User: Which surface of the target, a Roadblock/LAMTOR2 domain-containing protein from Cyprinidae, does this antibody Fv cover?

Target: MNEAEKAIKRIQAQKGVEGVIVVNAEGIPIESNLDHQHTLHYTYNFQQLLARTQRMMKDLDPQNEATLLDVQTEKNNILISTAKDYFMIAIKNSREGL

Starting Fv: VH: QVQLQESGPGLVKPSETLSLTCTVSGFSSFFSEWHWVRQAPGKGLEWLGVIDYNGKATYNTPFTSRLTISVDTSKNQFSLKLSSVTAADTAVYYCARGKLYLFFHWGQGTLVTVSS VL: EIVLTQSPDFQSVTPKEKVTITCRASQSVLKYLHWYQQKPDQSPKLLIKHASKLESGIPSRFSGSGSGTDFTLTINSLEAEDAATYYCQQGGSTHLTFGQGTKLEIK

The two are predicted to dock like this:
Amino acid sequence: MNEAEKAIKRIQAQKGVEGVIVVNAEGIPIESNLDHQHTLHYTYNFQQLLARTQRMMKDLDPQNEATLLDVQTEKNNILISTAKDYFMIAIKNSREGL
Amino acid sequence: QVQLQESGPGLVKPSETLSLTCTVSGFSSFFSEWHWVRQAPGKGLEWLGVIDYNGKATYNTPFTSRLTISVDTSKNQFSLKLSSVTAADTAVYYCARGKLYLFFHWGQGTLVTVSS
Amino acid sequence: EIVLTQSPDFQSVTPKEKVTITCRASQSVLKYLHWYQQKPDQSPKLLIKHASKLESGIPSRFSGSGSGTDFTLTINSLEAEDAATYYCQQGGSTHLTFGQGTKLEIK
Repeated sequence: MNEAEKAIKRIQAQKGVEGVIVVNAEGIPIESNLDHQHTLHYTYNFQQLLARTQRMMKDLDPQNEATLLDVQTEKNNILISTAKDYFMIAIKNSREGL
Repeated sequence: QVQLQESGPGLVKPSETLSLTCTVSGFSSFFSEWHWVRQAPGKGLEWLGVIDYNGKATYNTPFTSRLTISVDTSKNQFSLKLSSVTAADTAVYYCARGKLYLFFHWGQGTLVTVSS
Repeated sequence: EIVLTQSPDFQSVTPKEKVTITCRASQSVLKYLHWYQQKPDQSPKLLIKHASKLESGIPSRFSGSGSGTDFTLTINSLEAEDAATYYCQQGGSTHLTFGQGTKLEIK
């Protein structure tokens, strides 16, 4: 089991997590528990959002960078977190675990 | 060490249903997707469809009315049924393991001939 | 439906020559373009993933480039064992497709 698979299993064990995508430094999804269409769609859009957010942080505070984005919707939270060589998209039911 | 093995009848009569099984061994099933691909004699590769780890199947457009892909996790098997076959369905059929529509492991292939 | 068109369909080549095979997609597949090698009576084998990443165990004489719609597979110094049919495959949409294949033979 590779490091991305281990990371997904740890995150899936958390309460309310419905989906996880691991995206490498080149913006390519390398692990996902979502269907193919959703994986490609989420990866593309949230990669763009993360990139835009990091550019904004460089303009606002060059000594800083975003490590977590939390997009809260009526149904769920979409968490985008960064790691050394990849980022992760987690879809969490916002009504669980609170 | 992932191994895939196709099995099923090598000869099918026109208008009948082609039925194949792929037996999978030596792997972690987490986040894998299971594909069927065929190759008519002397021709290129043709994707038939996939079933993901959630059991959702997606079929190539020409086959949506004739093709069923299913999985039996208790037997580590997934299956293909193609109805109403004609001579045009004569091909080597491969099962394949993928992630994110990238094929890492292929079965050895099995020739299915559609003939009277 | 994303159509992949390979060029050439067939090429007869001399060992140690550089060989270039192209694959053009009818619409962007970003970097979700992969290359496979198939020798006679064998299953396909993954060579290049995500346009340019060499699969583990594949000789470094193989390389890939491109993104979007135009992709290239290069064999920098052809070896006799490289006689095979090569396919590109896209995974950038709901329906997976293959190119029609490029057959390489040794002169």

Reply: It covers the target's first helix, a stretch of loops and strand from Glu26 to Asp35, and the following helix. Numbering runs sequentially along each chain. Heavy-chain Lys99 forms salt bridges with target Glu5 and Glu31, while the light chain meets target Ile28, Pro29, His36 and Leu40. All structures and effects on binding here are a model's presumably reasonable guesses, not measurements. Each candidate is built on the baseline, the best design so far.

User: If heavy-chain F31D with Y101A were built, would it beat the start?

Reply: Probably not; it is predicted to fall far short. Heavy-chain Phe31 rests against target Ile8, Gln12, Ser32 and Asn33, and heavy-chain Tyr101 against target His36. Without both rings, the Fv cannot be reliably placed, suggesting that at least one anchors it.

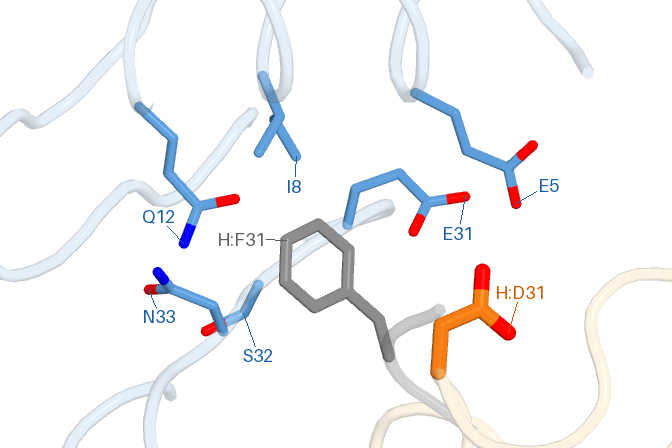
Heavy-chain F31D overlaid on the earlier pose near target Ile8, Gln12 and Asn33, with the old side chain gray, the new orange and target residues blue. These views use one predicted model apiece and draw its polar contacts as dashes; the discussion ignores those that don't recur across predictions.

User: Heavy-chain F31I and Y53F with light-chain Y32F: good idea or bad for binding?

Reply: Bad; predicted binding drops. Heavy-chain Tyr53 hydrogen-bonds to the backbone of target Asn33, and light-chain Tyr32 lies against target Pro29 and Leu40. The candidate loses both hydroxyls and a ring, but its placement is too uncertain to show which matters.

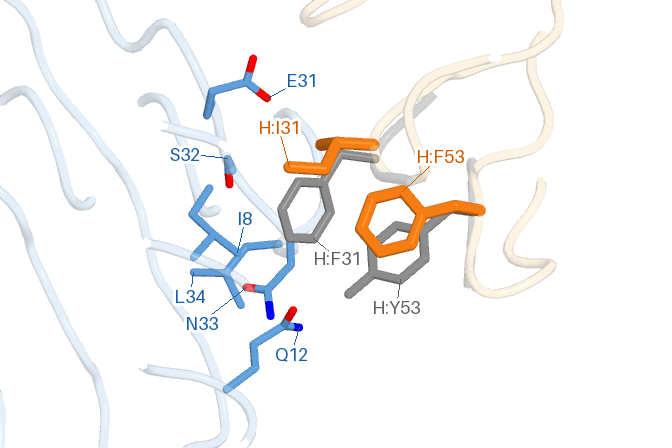
Heavy-chain F31I and Y53F near target Ile8, Gln12 and Asn33.

User: Should light-chain L30Q with G91S bind worse than the baseline?

Reply: No, it is expected to bind better, and becomes the baseline. The contacts don't explain why: light-chain position 30 still grazes target Tyr44, and position 91 keeps its backbone hydrogen bond to target His36. The heavy chain even loses packing against target Glu31 and Thr39.

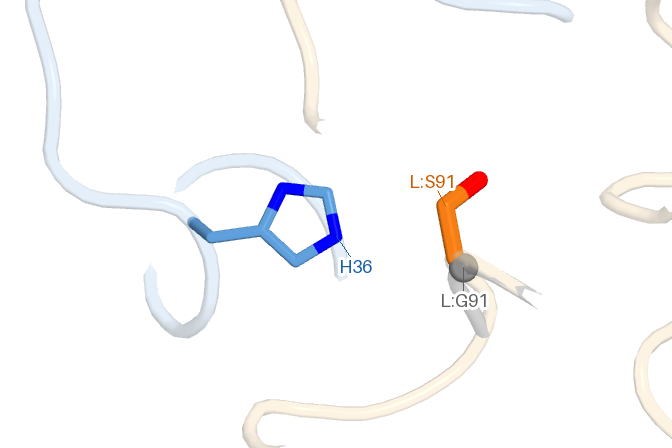
Light-chain G91S beside target His36.

User: Would heavy-chain F30L with Y53F beat that baseline?

Reply: Most likely, yes, so both carry forward. Heavy-chain Phe30 has no steady contact in the baseline, whereas leucine settles against target Glu5 and Lys9, perhaps fitting the helix better. Heavy-chain Phe53 gives up the hydrogen bond to target Asn33 but keeps the packing, and light-chain Thr94 gains contact with target Gln37. Neither substitution can take sole credit.

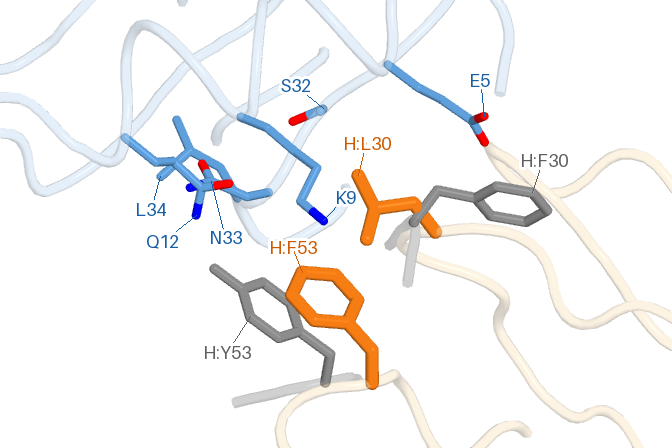
Heavy-chain F30L and Y53F near target Glu5, Lys9 and Asn33.

User: Heavy-chain S32V with light-chain K31L and K53T: good idea or bad?

Reply: Good; predicted affinity rises, and all three stay. Heavy-chain position 32 still lacks a steady contact, light-chain position 31 stops brushing target Ile28, and light-chain Thr53 just reaches target Glu26. Such faint changes leave the gain unexplained.

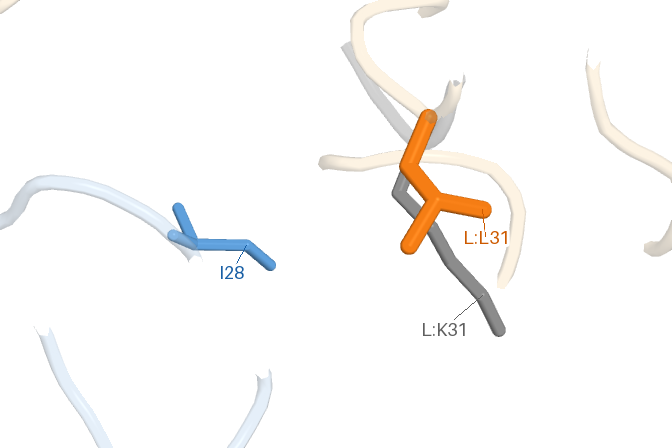
Light-chain K31L near target Ile28.

User: Should we expect weaker binding from light-chain Y32F with H50I?

Reply: Yes, far weaker in the prediction. Light-chain position 32 still meets target Pro29 and Leu40, and position 50 still meets target Ile28, so lost contacts don't explain it. The tyrosine's hydroxyl or the histidine's flat, polar ring may supply something that nonpolar replacements cannot.

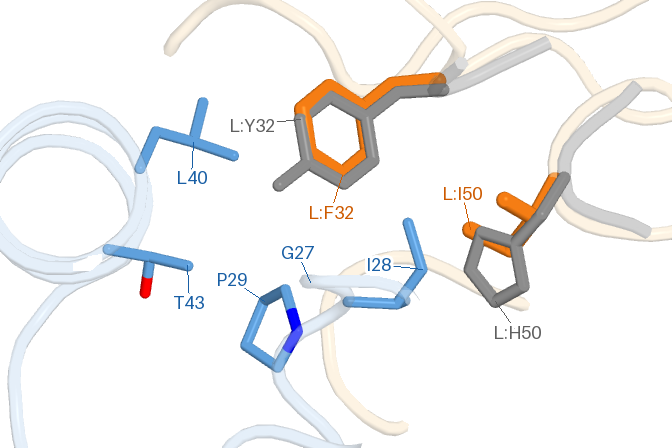
Light-chain Y32F and H50I near target Ile28, Pro29 and Leu40.

User: Assuming heavy-chain L100T with light-chain Q30I were built, would it outdo the baseline?

Reply: Probably not; it is predicted to trail badly. Heavy-chain Leu100 presses on target Ile30, while the shorter, more polar threonine only skims that region. Light-chain Gln30 by now leans on target Tyr44, a contact isoleucine loses. Either loss could contribute.

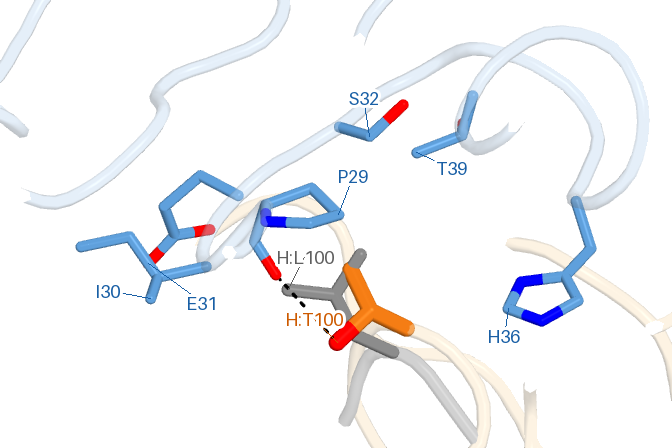
Heavy-chain L100T near target Pro29, Ile30 and His36.

User: Is heavy-chain F53P with light-chain Y32N and T94K a good idea for binding?

Reply: No, modelled binding drops. Heavy-chain Pro53 and light-chain Lys94 retain contact with target Asn33 and Gln37, respectively. Light-chain Asn32, however, loses target Pro29 and scarcely reaches Leu40, plausibly because a small amide covers this nonpolar patch poorly. Heavy-chain Asp52 also comes near target Asp35, where like charges may repel.

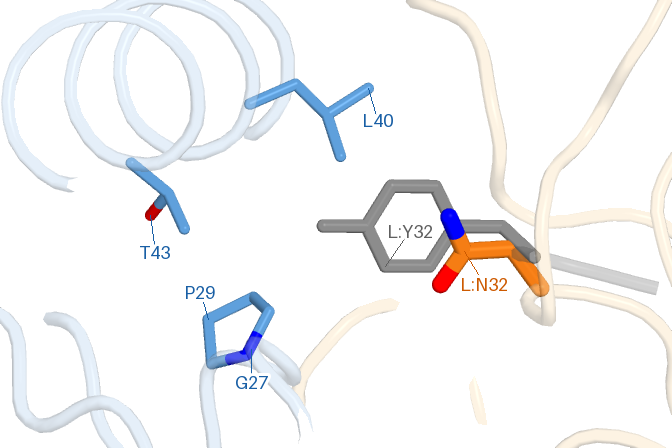
Light-chain Y32N near target Pro29 and Leu40.

User: Should heavy-chain L30F, V32S and F53Y with light-chain S91G, all starting residues, bind worse than the baseline?

Reply: Yes, it is computed to be much worse. Heavy-chain position 30 loses its backbone hydrogen bond to target Glu5, and light-chain Thr94 leaves target Gln37. Heavy-chain Tyr53 and Asn54 regain hydrogen bonds to the backbone of target Asn33, but these apparently don't compensate.

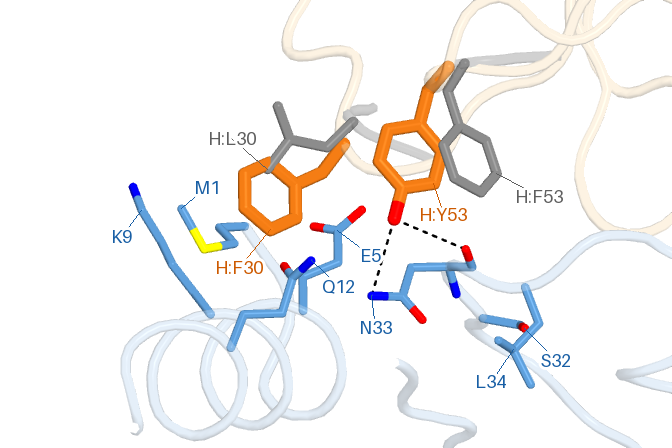
Heavy-chain L30F and F53Y near target Glu5, Lys9 and Asn33.

User: Would heavy-chain L30I and K99F with light-chain S91A beat the baseline?

Reply: Probably not; a large drop is predicted. Heavy-chain Phe99 lies against target Ile30 and Glu31 but cannot form lysine's salt bridges to Glu5 and Glu31, a likely cost on an acidic patch. Heavy-chain Ile30 also loses the backbone bond to target Glu5 and only grazes Lys9. Light-chain Ala91 keeps its backbone bond to target His36.

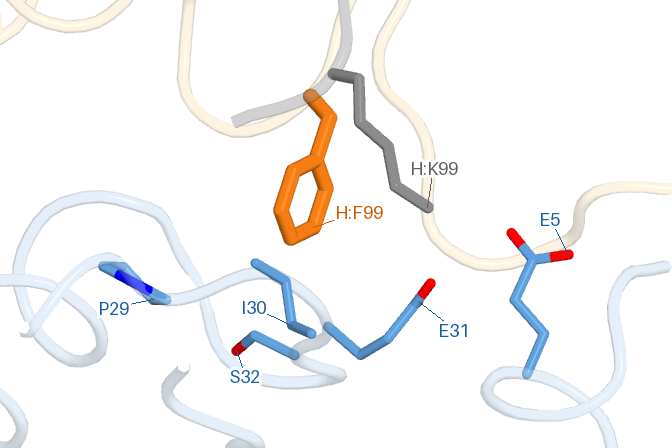
Heavy-chain K99F near target Glu5, Ile30 and Glu31.

User: Heavy-chain L100D with light-chain Q30T and T94H: good or bad?

Reply: Bad; predicted binding falls sharply. Heavy-chain Asp100 trades packing on target Ile30 for a hydrogen bond to His36, which may not repay putting a charge in a nonpolar spot. Light-chain Thr30 also loses target Tyr44, while light-chain His94 keeps target Gln37.

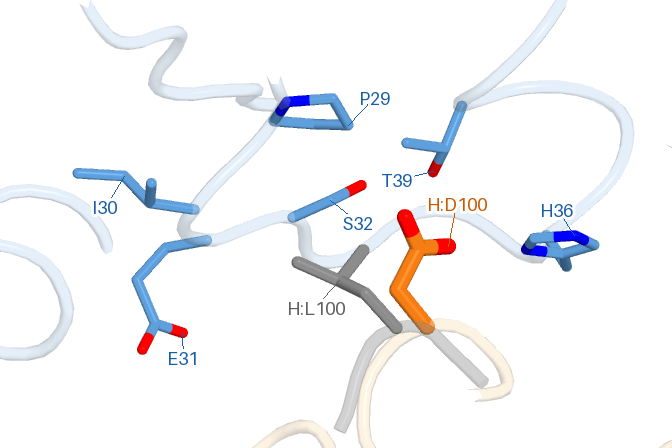
Heavy-chain L100D near target Ile30 and His36.

User: Should heavy-chain L100Q and Y101N with light-chain Y32V and G92L bind less well?

Reply: Yes, far less well by prediction. The first three replace side chains that cover target Ile30, His36, Pro29 and Leu40 with smaller or more polar ones. The fourth adds bulk where glycine just brushes target Leu40. No dependable arrangement emerges, so the new contacts are unknown.

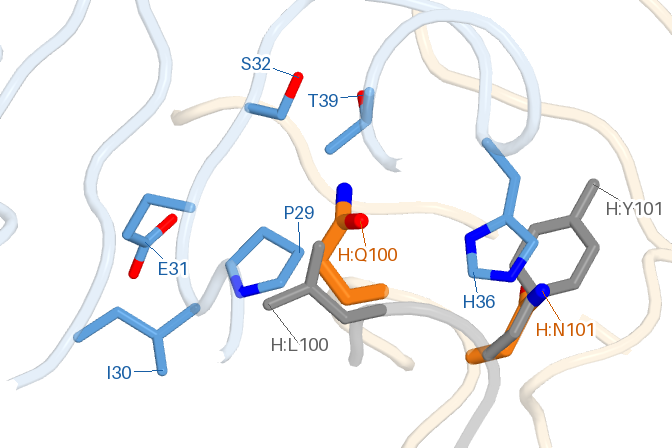
Heavy-chain L100Q and Y101N near target Ile30 and His36.

User: If heavy-chain S29E, E33D and A57T with light-chain L96V were built, would that candidate bind better?

Reply: It is predicted to, and becomes the baseline. Heavy-chain position 29 grazes target Glu5 before and after, and the other three have no steady contact. The benefit may be indirect, since heavy-chain Lys56 and Lys99 now nestle against their salt-bridge partners, target Asp35 and Glu31.

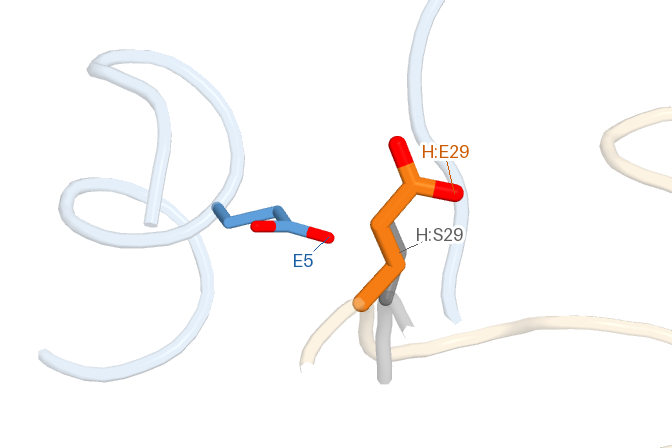
Heavy-chain S29E near target Glu5.

User: Heavy-chain E29A with Y101R: good idea or bad?

Reply: Bad; computed affinity falls. Heavy-chain Arg101 still meets target His36, though perhaps less snugly than a ring. Heavy-chain Ala29 loses its faint touch on target Glu5, heavy-chain Leu30 its backbone bond to that residue, and heavy-chain Lys56 its packing on target Asp35.

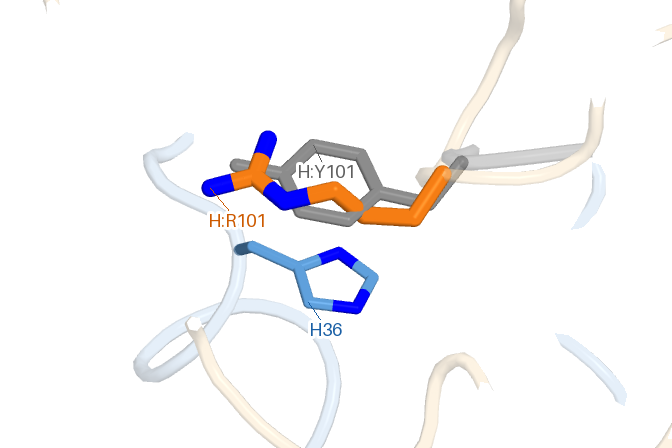
Heavy-chain Y101R beside target His36.

User: Should heavy-chain Y101R paired with E29S instead bind worse than the baseline?

Reply: Yes, it is expected to. Serine keeps the faint touch on target Glu5 and arginine still meets target His36, yet the same backbone bond and Asp35 packing disappear. Arginine is the shared suspect, although both candidates also remove heavy-chain Glu29.

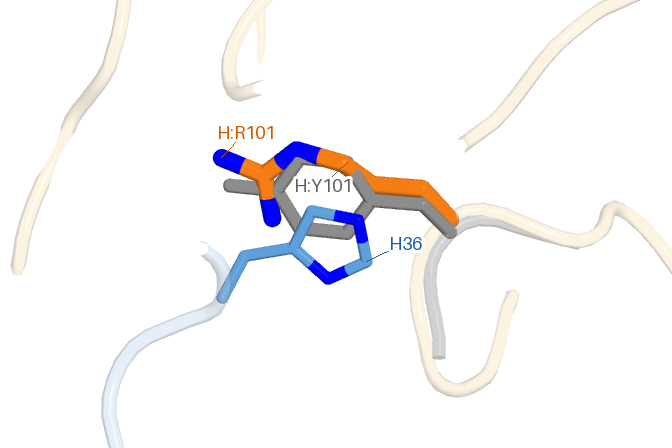
Heavy-chain Y101R shown with target His36.

User: Which design comes out best, and what does this target want from a binder?

Reply: The best carries heavy-chain S29E, F30L, S32V, E33D, Y53F and A57T with light-chain L30Q, K31L, K53T, G91S and L96V. It is predicted to bind far better than the start, with a confidently modelled interface.

Final Fv: VH: QVQLQESGPGLVKPSETLSLTCTVSGFSELFVDWHWVRQAPGKGLEWLGVIDFNGKTTYNTPFTSRLTISVDTSKNQFSLKLSSVTAADTAVYYCARGKLYLFFHWGQGTLVTVSS VL: EIVLTQSPDFQSVTPKEKVTITCRASQSVQLYLHWYQQKPDQSPKLLIKHASTLESGIPSRFSGSGSGTDFTLTINSLEAEDAATYYCQQSGSTHVTFGQGTKLEIK

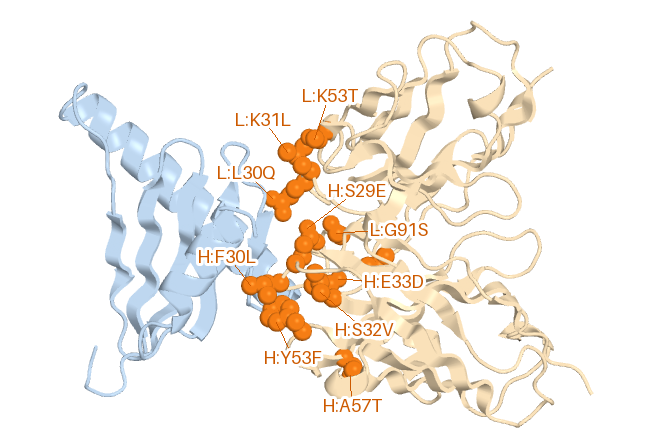
The final complex, with the target pale blue, the binder pale orange and side chains that differ from the start as orange spheres.

The predictions favor positive charge opposite the target's acids: heavy-chain Lys99 at target Glu5 and Glu31, and heavy-chain Lys56 at target Asp35. They favor leucines at heavy-chain 30, along the first helix, and 100, over target Pro29 and Ile30. Rings suit heavy-chain 31, 53 and 101, which cover target Ile8, Asn33 and His36.

On the light chain, they favor Tyr32 and His50 over the target's nonpolar Ile28, Pro29 and Leu40, glutamine at 30 against target Tyr44, and a backbone hydrogen bond from 91 to target His36.

They argue against polar residues at heavy-chain 100, losing the charge at heavy-chain 99, and stripping rings from the interface. Because every candidate combines substitutions, each single-position preference remains an inference.